Nanobody replacements against a Collinsella plasmid stabilization protein

Target, plasmid stabilization protein from Collinsella: MAYRVYFANSVLDFIDEHVTSERVFERIEAYRELLESYPYLGAAYDPEYAAAQPPIPCRRLPIPDTPFTMYYAVDDEAQAVNVFYLDFSAANPRYRFRYLD

Starting nanobody (VHH), numbered sequentially rather than by an antibody scheme: QVQLVESGGGLVQAGGSLRLSCAASGFTDPIVIVYWYRQAPGKEREWVAAINWISGRTRYADSVKGRFTISRDNAKNTVYLQMNSLKPEDTAVYYCNVLTLSPGLEISEYWGQGTQVTVSA

Backbone model:
Amino acid sequence: MAYRVYFANSVLDFIDEHVTSERVFERIEAYRELLESYPYLGAAYDPEYAAAQPPIPCRRLPIPDTPFTMYYAVDDEAQAVNVFYLDFSAANPRYRFRYLD
Amino acid sequence: QVQLVESGGGLVQAGGSLRLSCAASGFTDPIVIVYWYRQAPGKEREWVAAINWISGRTRYADSVKGRFTISRDNAKNTVYLQMNSLKPEDTAVYYCNVLTLSPGLEISEYWGQGTQVTVSA
């Protein structure tokens, strides 16, 4: 049973602007594919984290061997995953979720 | 005990073929992705091919598309890289990289020791 995994347009724009390596591109795609089978692979984002409140309840998934972290929401009724935010893992949390679709 | 054993490297003339194997043993968590990487002297390590163990979907670096094929044998927990139409620029140490997923949904990565492929003109 597979979920449909979608990248928001702002995430596609981020990838186009910041991802120049075929290896990193492949890692991002591989983890998108893993979310089709394992939508809960990322950790639940702490809703009490005052420094960076997400626009919706979400999960965070650092992508190994890349500088990026994926943020996504799971809709079990629709069997869909919306990857709505992607950013550098080292980015200041104060500015997290500052660009969105 | 977790082991990854790469084999099949060697010396071959340009235009020839080799088949690399990566045999995985001792894993208690399921394999989810396998990669092949290579590194030539004085160059950065580069990605070559990937297989999603669940779906069987494969992807390839542009430099090897149409010449290399990644495949798997689930019964043997083994991944293969069939390398055809070899060129001198394919000369490198080839590494398999195996990702597993625990019941707690944590990814672990394992690397083989590498196998040398040398393609003479």

Nothing here is measured in the lab; all structures and changes in binding are a model's predictions.

Mutant 1. The binder takes Tyr35 to Phe, Asn52 to Met, Arg57 to Trp and Leu105 to Phe, and is predicted to bind much more weakly than the starting design, which remains the running best. Before the change, Asn52 and Arg57 in CDR2 hold target Glu33 by a hydrogen bond and a salt bridge. Hydrophobic replacements may leave that acid poorly partnered, but the mutant cannot be placed reliably on the target, and no single replacement can be blamed.

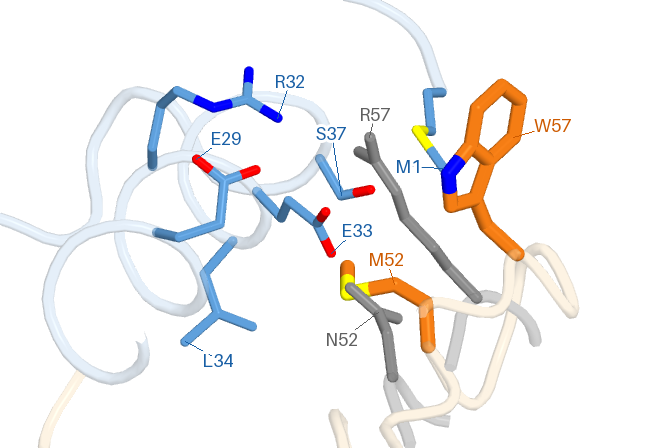
Arg57 to Trp and Asn52 to Met near target Glu29, Arg32 and Glu33, with old side chains gray, new ones orange and target residues blue. In every panel, a dashed line is a polar contact in that particular model; some don't hold up in repeat predictions, and the text doesn't count them.

Mutant 2. With Val32 to Asp, Tyr35 to Phe, Asn52 to Leu and Arg57 to Tyr, predicted binding is again much weaker, and the arrangement of the complex is uncertain. Target Glu33 loses the same partners, while Asp32 puts a charge where the binder's valine lay against target Leu34. Burying an acid beside a leucine would probably be costly.

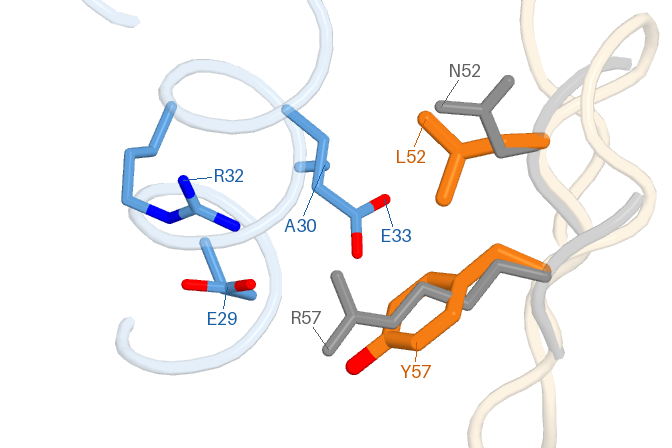
Arg57 to Tyr and Asn52 to Leu, overlaid on the earlier pose, with target Glu29, Ala30, Arg32 and Glu33.

Mutant 3. Ala50 to Thr, in CDR2, gives a binder predicted to bind more tightly. Alanine hardly reaches target Glu26, whereas threonine rests against this helix residue and hydrogen bonds to it. A small side chain with a hydroxyl seems to suit both the space and the carboxylate. This mutant becomes the running best.

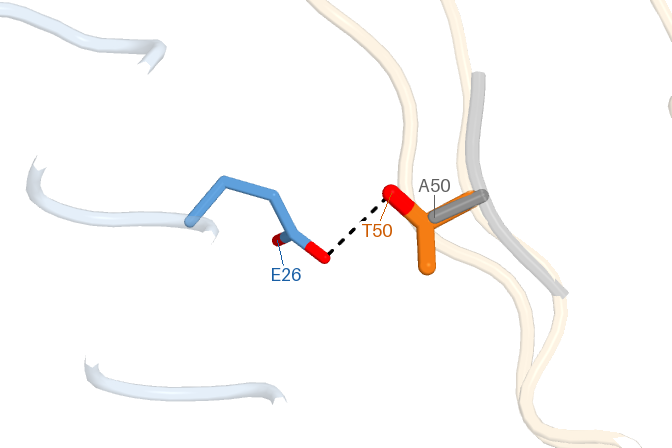
Ala50 to Thr beside target Glu26.

Mutant 4. The mutant with Val32 to Ile and Leu105 to His is predicted to bind more weakly than the running best and is set aside. Binder Ile32 keeps the contact with target Leu34. In CDR3, Leu105 lay against target Tyr40 and Leu41, which His105 only grazes, although binder Ile107 gains target Tyr31. Lost hydrophobic contact is a plausible cause, but the replacements are not separated.

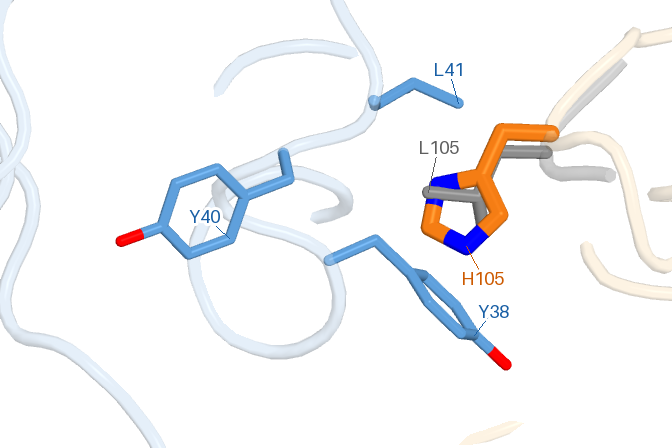
Leu105 to His with target Tyr38, Tyr40 and Leu41.

Mutant 5. Asn52 to His, Ile54 to Met, Leu105 to Ile and Ile107 to Leu together weaken predicted binding greatly. In the running best, Asn52 hydrogen bonds to target Glu33, and the other residues cover Tyr38, Tyr40 and Leu41 in a target loop. The replacements facing that loop stay hydrophobic, and without a trustworthy structure the loss is unexplained.

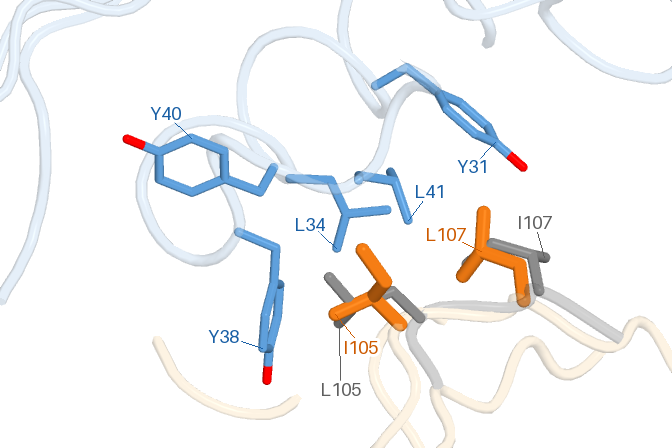
Ile107 to Leu and Leu105 to Ile among target Tyr31, Leu34, Tyr38, Tyr40 and Leu41.

Mutant 6. Asn52 to Gln leaves predicted binding about the same. The longer amide keeps the hydrogen bond to target Glu33, leans on that residue and bonds to the backbone of target Ala30. Binder Ser55 also bonds to Glu33, while binder Ile107 loses target Leu41. The added hydrogen bonds bring no net benefit, and Asn52 stays.

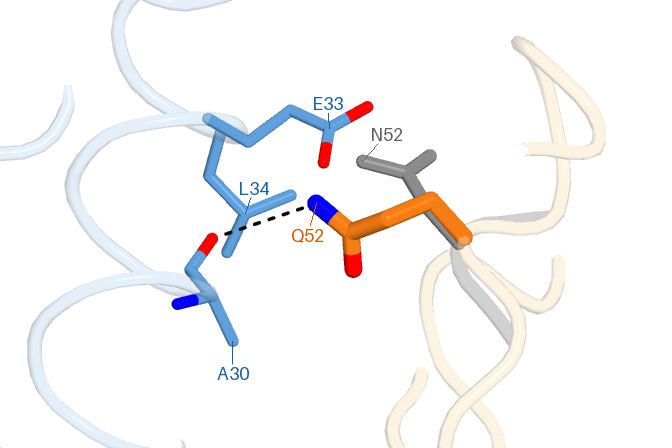
Asn52 to Gln with target Ala30, Glu33 and Leu34.

Mutant 7. After Arg59 to Asn in CDR2, the binder is predicted to bind more weakly. Arginine forms salt bridges with target Glu26 and Glu33 and lies along Glu29. Asparagine touches and hydrogen bonds to Glu26 alone. This acidic helix face appears to need a long, positively charged side chain, and Arg59 is kept.

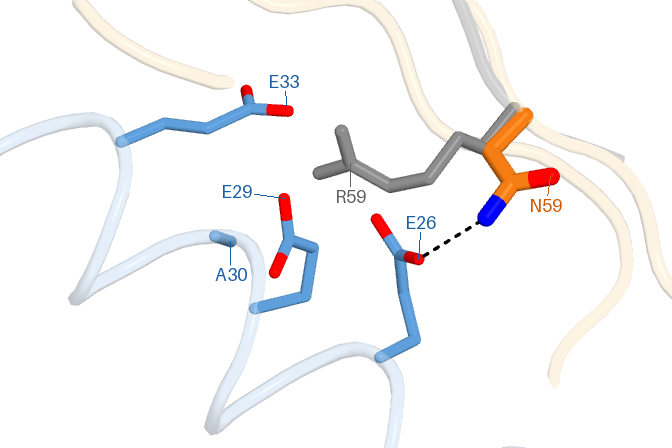
Arg59 to Asn facing target Glu26, Glu29, Ala30 and Glu33.

Mutant 8. Leu105 to Tyr with Ile107 to Tyr yields a mutant predicted to bind more weakly. Binder Tyr105 keeps target Tyr40 and trades Leu41 for Tyr38. Binder Tyr107 keeps target Leu41, adds Tyr31 and Pro64, and hydrogen bonds to the Pro62 backbone. These broader contacts do not explain the decline; the rings may carry a cost in fit or desolvation.

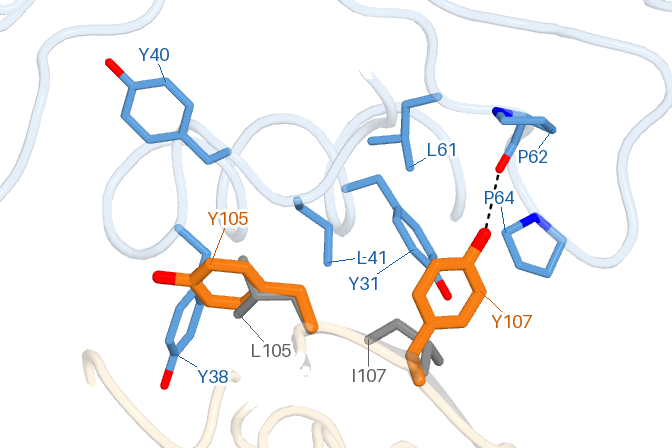
Ile107 to Tyr and Leu105 to Tyr with target Tyr31, Tyr38, Tyr40, Leu41, Pro62 and Pro64.

Mutant 9. Combining Ile33 to Trp, Ile54 to Thr, Arg59 to Pro and Asn97 to Leu makes predicted binding much weaker, with no dependable placement of the binder. The replacements remove the side chains that pair with target Glu26 and Glu33 and hydrogen bond to target Arg27. Tryptophan may also crowd target Ala30 and Leu34, and proline may distort the binder's backbone. Their separate effects are unknown.

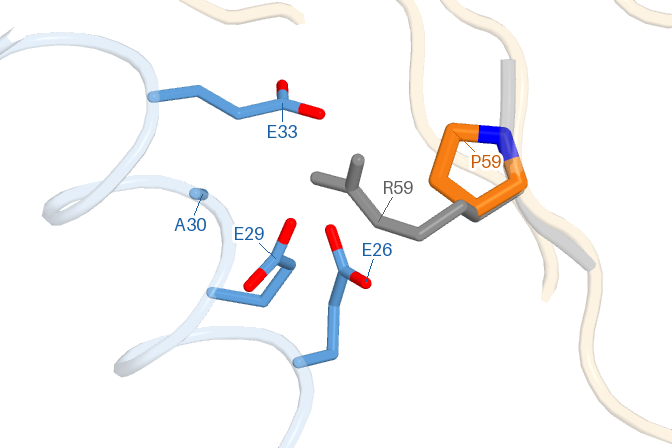
Arg59 to Pro, superimposed on the earlier pose, with target Glu26, Glu29, Ala30 and Glu33.

Mutant 10. Carrying Arg57 to Gln and Glu109 to Leu, the binder is predicted to bind far more weakly. In the running best, Arg57 forms salt bridges with target Glu33 and Glu36, and Glu109 with target Arg27. The new contacts cannot be read with confidence, but both charges are gone, and leaving Arg27 without an acidic partner on the binder may matter.

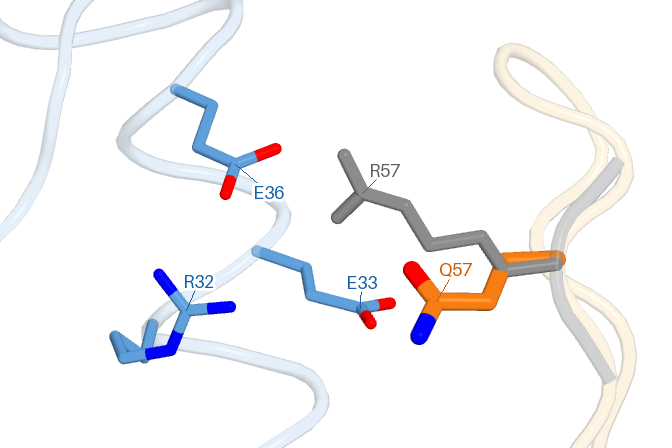
Arg57 to Gln, laid over the earlier pose, with target Arg32, Glu33 and Glu36.

Mutant 11. Leu99 to Tyr and Leu105 to Asn, both in CDR3, weaken predicted binding sharply. Binder residue 99 shifts from target Tyr31 to Pro64 and Arg27, hydrogen bonding to the arginine, which loses its salt bridge with binder Glu109. Asn105 exchanges hydrophobic contact with target Tyr40 and Leu41 for a hydrogen bond to the Tyr40 backbone. The new bonds seem a poor trade, and the running best remains mutant 3.

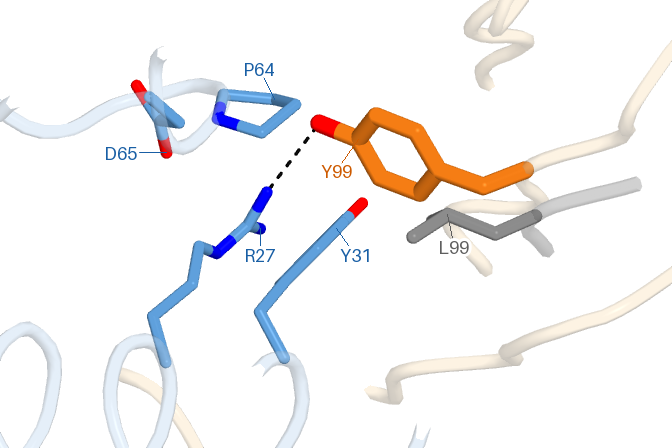
Leu99 to Tyr with target Arg27, Tyr31, Pro64 and Asp65.

Mutant 12. With Asn97 to Glu and Leu101 to Ile, both in CDR3, the binder is predicted to bind more tightly. Glu97 turns a hydrogen bond with target Arg27 into a salt bridge, and binder Tyr35 gains a hydrogen bond to the same arginine. Ile101 stays on target Tyr38, while binder Leu105 gains Tyr38 and loses target Leu41. The charge pairing is an appealing explanation, though it is not isolated. Both replacements enter the running best.

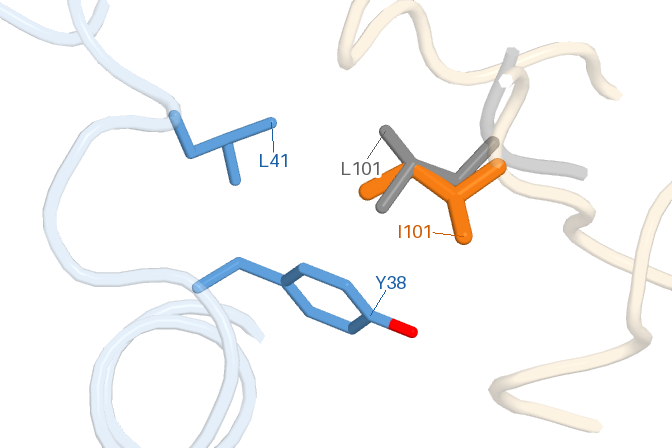
Leu101 to Ile near target Tyr38 and Leu41.

Mutant 13. Leu99 to Phe plus Ile107 to Phe produces a mutant predicted to bind much more weakly. Phe99 retains target Tyr31, and Phe107 extends from target Leu41 to Tyr31 and Leu61. Binder Tyr35 loses its hydrogen bond to target Arg27, but the contacts hardly account for so large a drop. As in mutant 8, aromatic bulk may fit this part of CDR3 poorly.

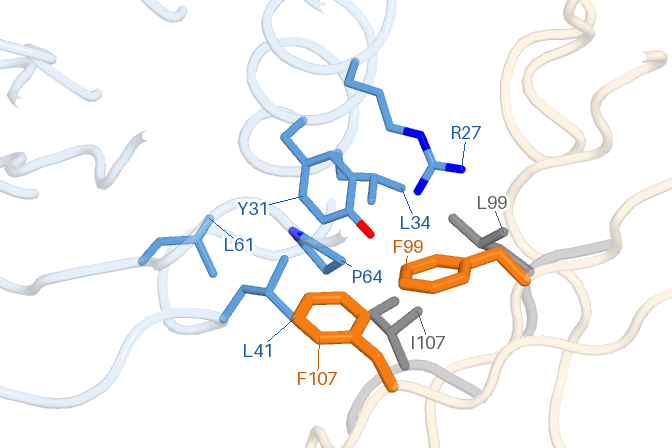
Ile107 to Phe and Leu99 to Phe with target Arg27, Tyr31, Leu41 and Leu61.

Mutant 14. Ile33 to Leu and Ile101 to Leu leave the binder predicted to bind more weakly, so neither is kept. Leu33 still meets target Ala30 and Leu34, and Leu101 still meets target Tyr38. Elsewhere, binder Tyr35 loses its bond to target Arg27 and its contact with Ala30, binder Arg57 sits less closely on target Glu33, and binder Leu105 regains target Leu41. Altered branching may be shifting the neighbors.

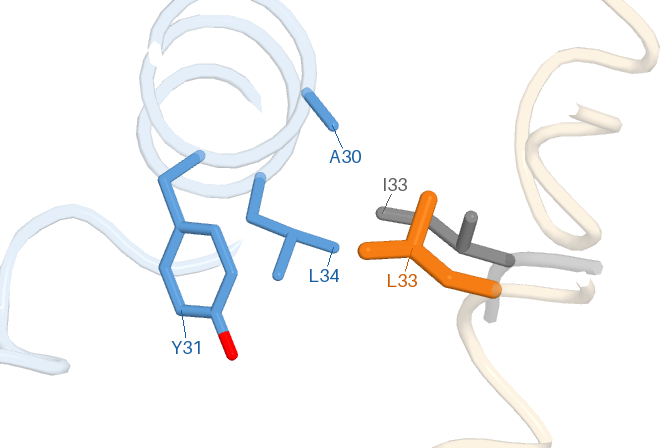
Ile33 to Leu against target Ala30, Tyr31 and Leu34.

Mutant 15. Arg57 to Lys is predicted to bind about as tightly as the running best. Arginine's salt bridges with target Glu33 and Glu36 give way to a glancing contact with Glu33. Binder Tyr35 loses its hydrogen bond to target Arg27, while binder Leu105 picks up target Leu41. The lost interactions therefore look dispensable in this setting. Arg57 stays.

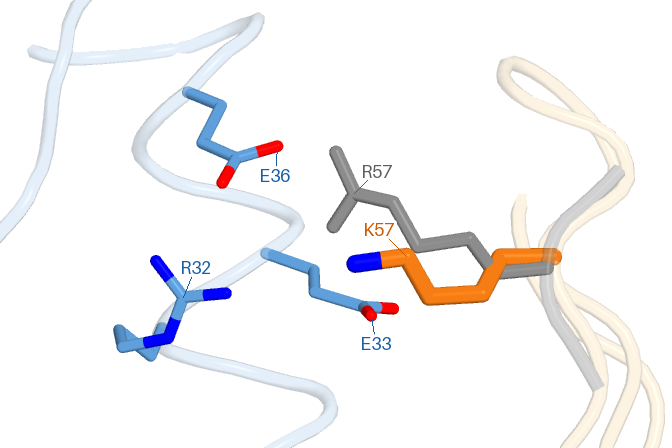
Arg57 to Lys with target Arg32, Glu33 and Glu36.

Mutant 16. The binder takes Ile33 to Met, Tyr35 to Leu, Arg59 to Lys and Glu109 to Gln, and is predicted to bind more tightly. Met33 keeps target Ala30 and Leu34, and Lys59 keeps the salt bridges to target Glu26 and Glu33. Leu35 gives up tyrosine's contacts with target Arg27 and Ala30 and only brushes Glu26. Gln109 leaves target Arg27 to hydrogen bond with Asp65; binder Glu97 still pairs with Arg27, which may make the acid at 109 unnecessary. Binder Ile107 gains target Tyr31 and Leu34, as binder Leu99 and Thr50 ease away from Tyr31 and Glu26, respectively. Credit cannot be divided, and all four replacements join the running best.

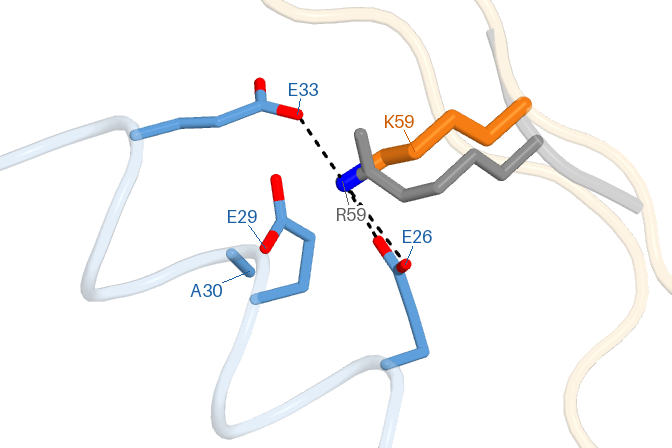
Arg59 to Lys facing target Glu26, Glu29, Ala30 and Glu33.

Mutant 17. Leu105 to Ile makes no appreciable difference to predicted binding. Leucine touches target Tyr38 and Tyr40, while isoleucine touches Tyr38 and Leu41. Either aliphatic shape seems able to cover this hydrophobic loop, and the running best keeps Leu105.

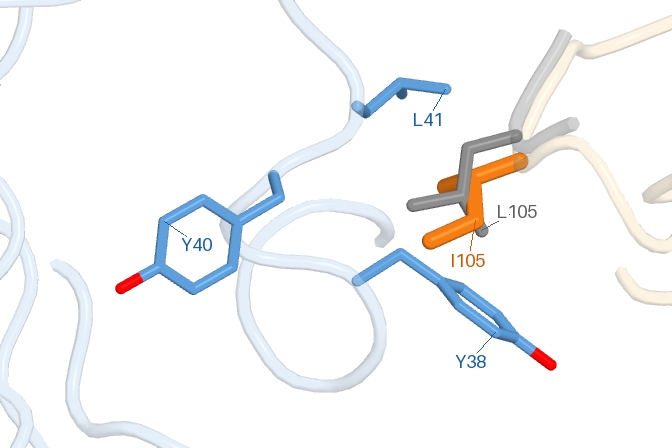
Leu105 to Ile with target Tyr38, Tyr40 and Leu41.

Mutant 18. With Val32 to Phe, Thr50 to Asn, Arg57 to Lys and Leu99 to Phe, the mutant is predicted to bind far more weakly. Phe32 keeps target Leu34 but loses Tyr38, and Asn50 lacks the hydrogen bond to target Glu26. Lys57 loses the salt bridges to target Glu29 and Glu33 yet stays near the target's positive Arg32. Binder Met33 also comes off Leu34. Closer contact of Phe99 with target Arg27 and Tyr31, and a salt bridge from binder Lys59 to Glu29, apparently do not compensate. None of the replacements is kept.

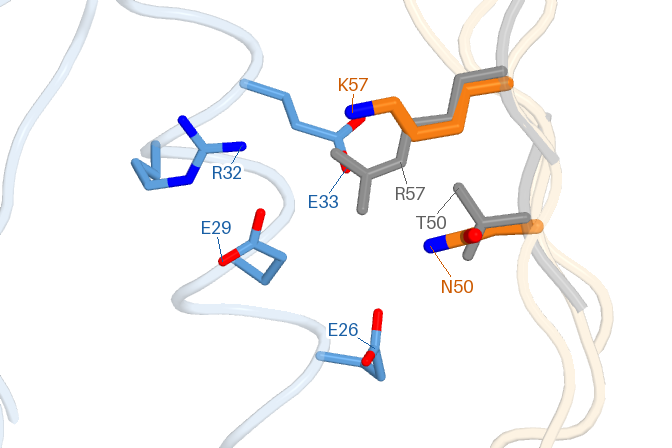
Arg57 to Lys and Thr50 to Asn with target Glu26, Glu29, Arg32 and Glu33.

Mutant 19. Lys59 to Arg leaves predicted binding essentially unchanged. Both side chains form salt bridges with target Glu26 and Glu33 and lie against Glu29. Taken with mutant 7, this suggests that charge and reach matter more than which basic residue supplies them. Lys59 stays.

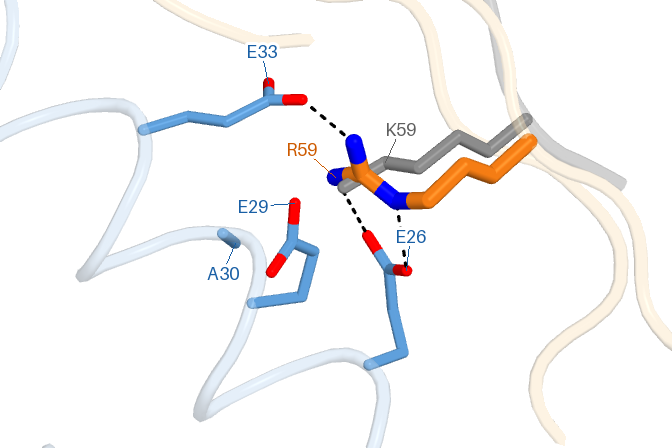
Lys59 to Arg beside target Glu26, Glu29, Ala30 and Glu33.

The overall best is mutant 16, which is predicted to bind much more tightly than the starting design and has a confidently modelled interface. It carries Ile33 to Met, Tyr35 to Leu, Ala50 to Thr, Arg59 to Lys, Asn97 to Glu, Leu101 to Ile and Glu109 to Gln.

Final sequence: QVQLVESGGGLVQAGGSLRLSCAASGFTDPIVMVLWYRQAPGKEREWVATINWISGRTKYADSVKGRFTISRDNAKNTVYLQMNSLKPEDTAVYYCEVLTISPGLEISQYWGQGTQVTVSA

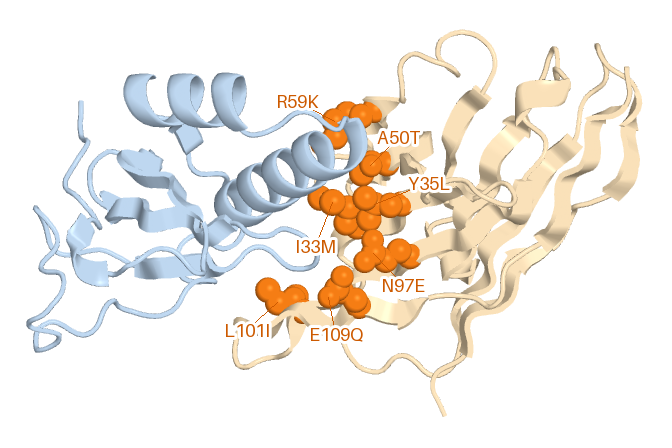
The whole final complex, with the target pale blue, the binder pale orange and side chains that differ from the start as orange spheres.

Along the target helix, the predictions favor complementary charges and hydrogen bonds. Target Glu26, Glu29 and Glu33 are best met by Lys or Arg at binder position 59, Thr at 50, and an amide, Asn or Gln, at 52. Binder position 57 tolerates Lys as well as Arg. Target Arg27 appears to want an acidic partner, supplied by binder Glu97; with that in place, a neutral Gln109 can bond to target Asp65. The binder's framework residues Tyr37 and Trp47 rest on the helix around target Arg23, though neither is varied.

On the hydrophobic patch of target Tyr31, Leu34, Tyr38, Tyr40 and Leu41, the predictions favor aliphatic side chains, as in binder Val32, Met33, Ile54, Ile101, Leu105 and Ile107, with Ile equally acceptable at 105. They disfavor a short, neutral residue at binder position 59. On the less certain evidence of combined replacements, they also disfavor aromatic rings at 99, 105 and 107, polar residues at 105, and hydrophobic residues at 52 and 57 together. Added contacts alone are a poor guide, since several mutants reach more of the target and are still predicted to bind more weakly.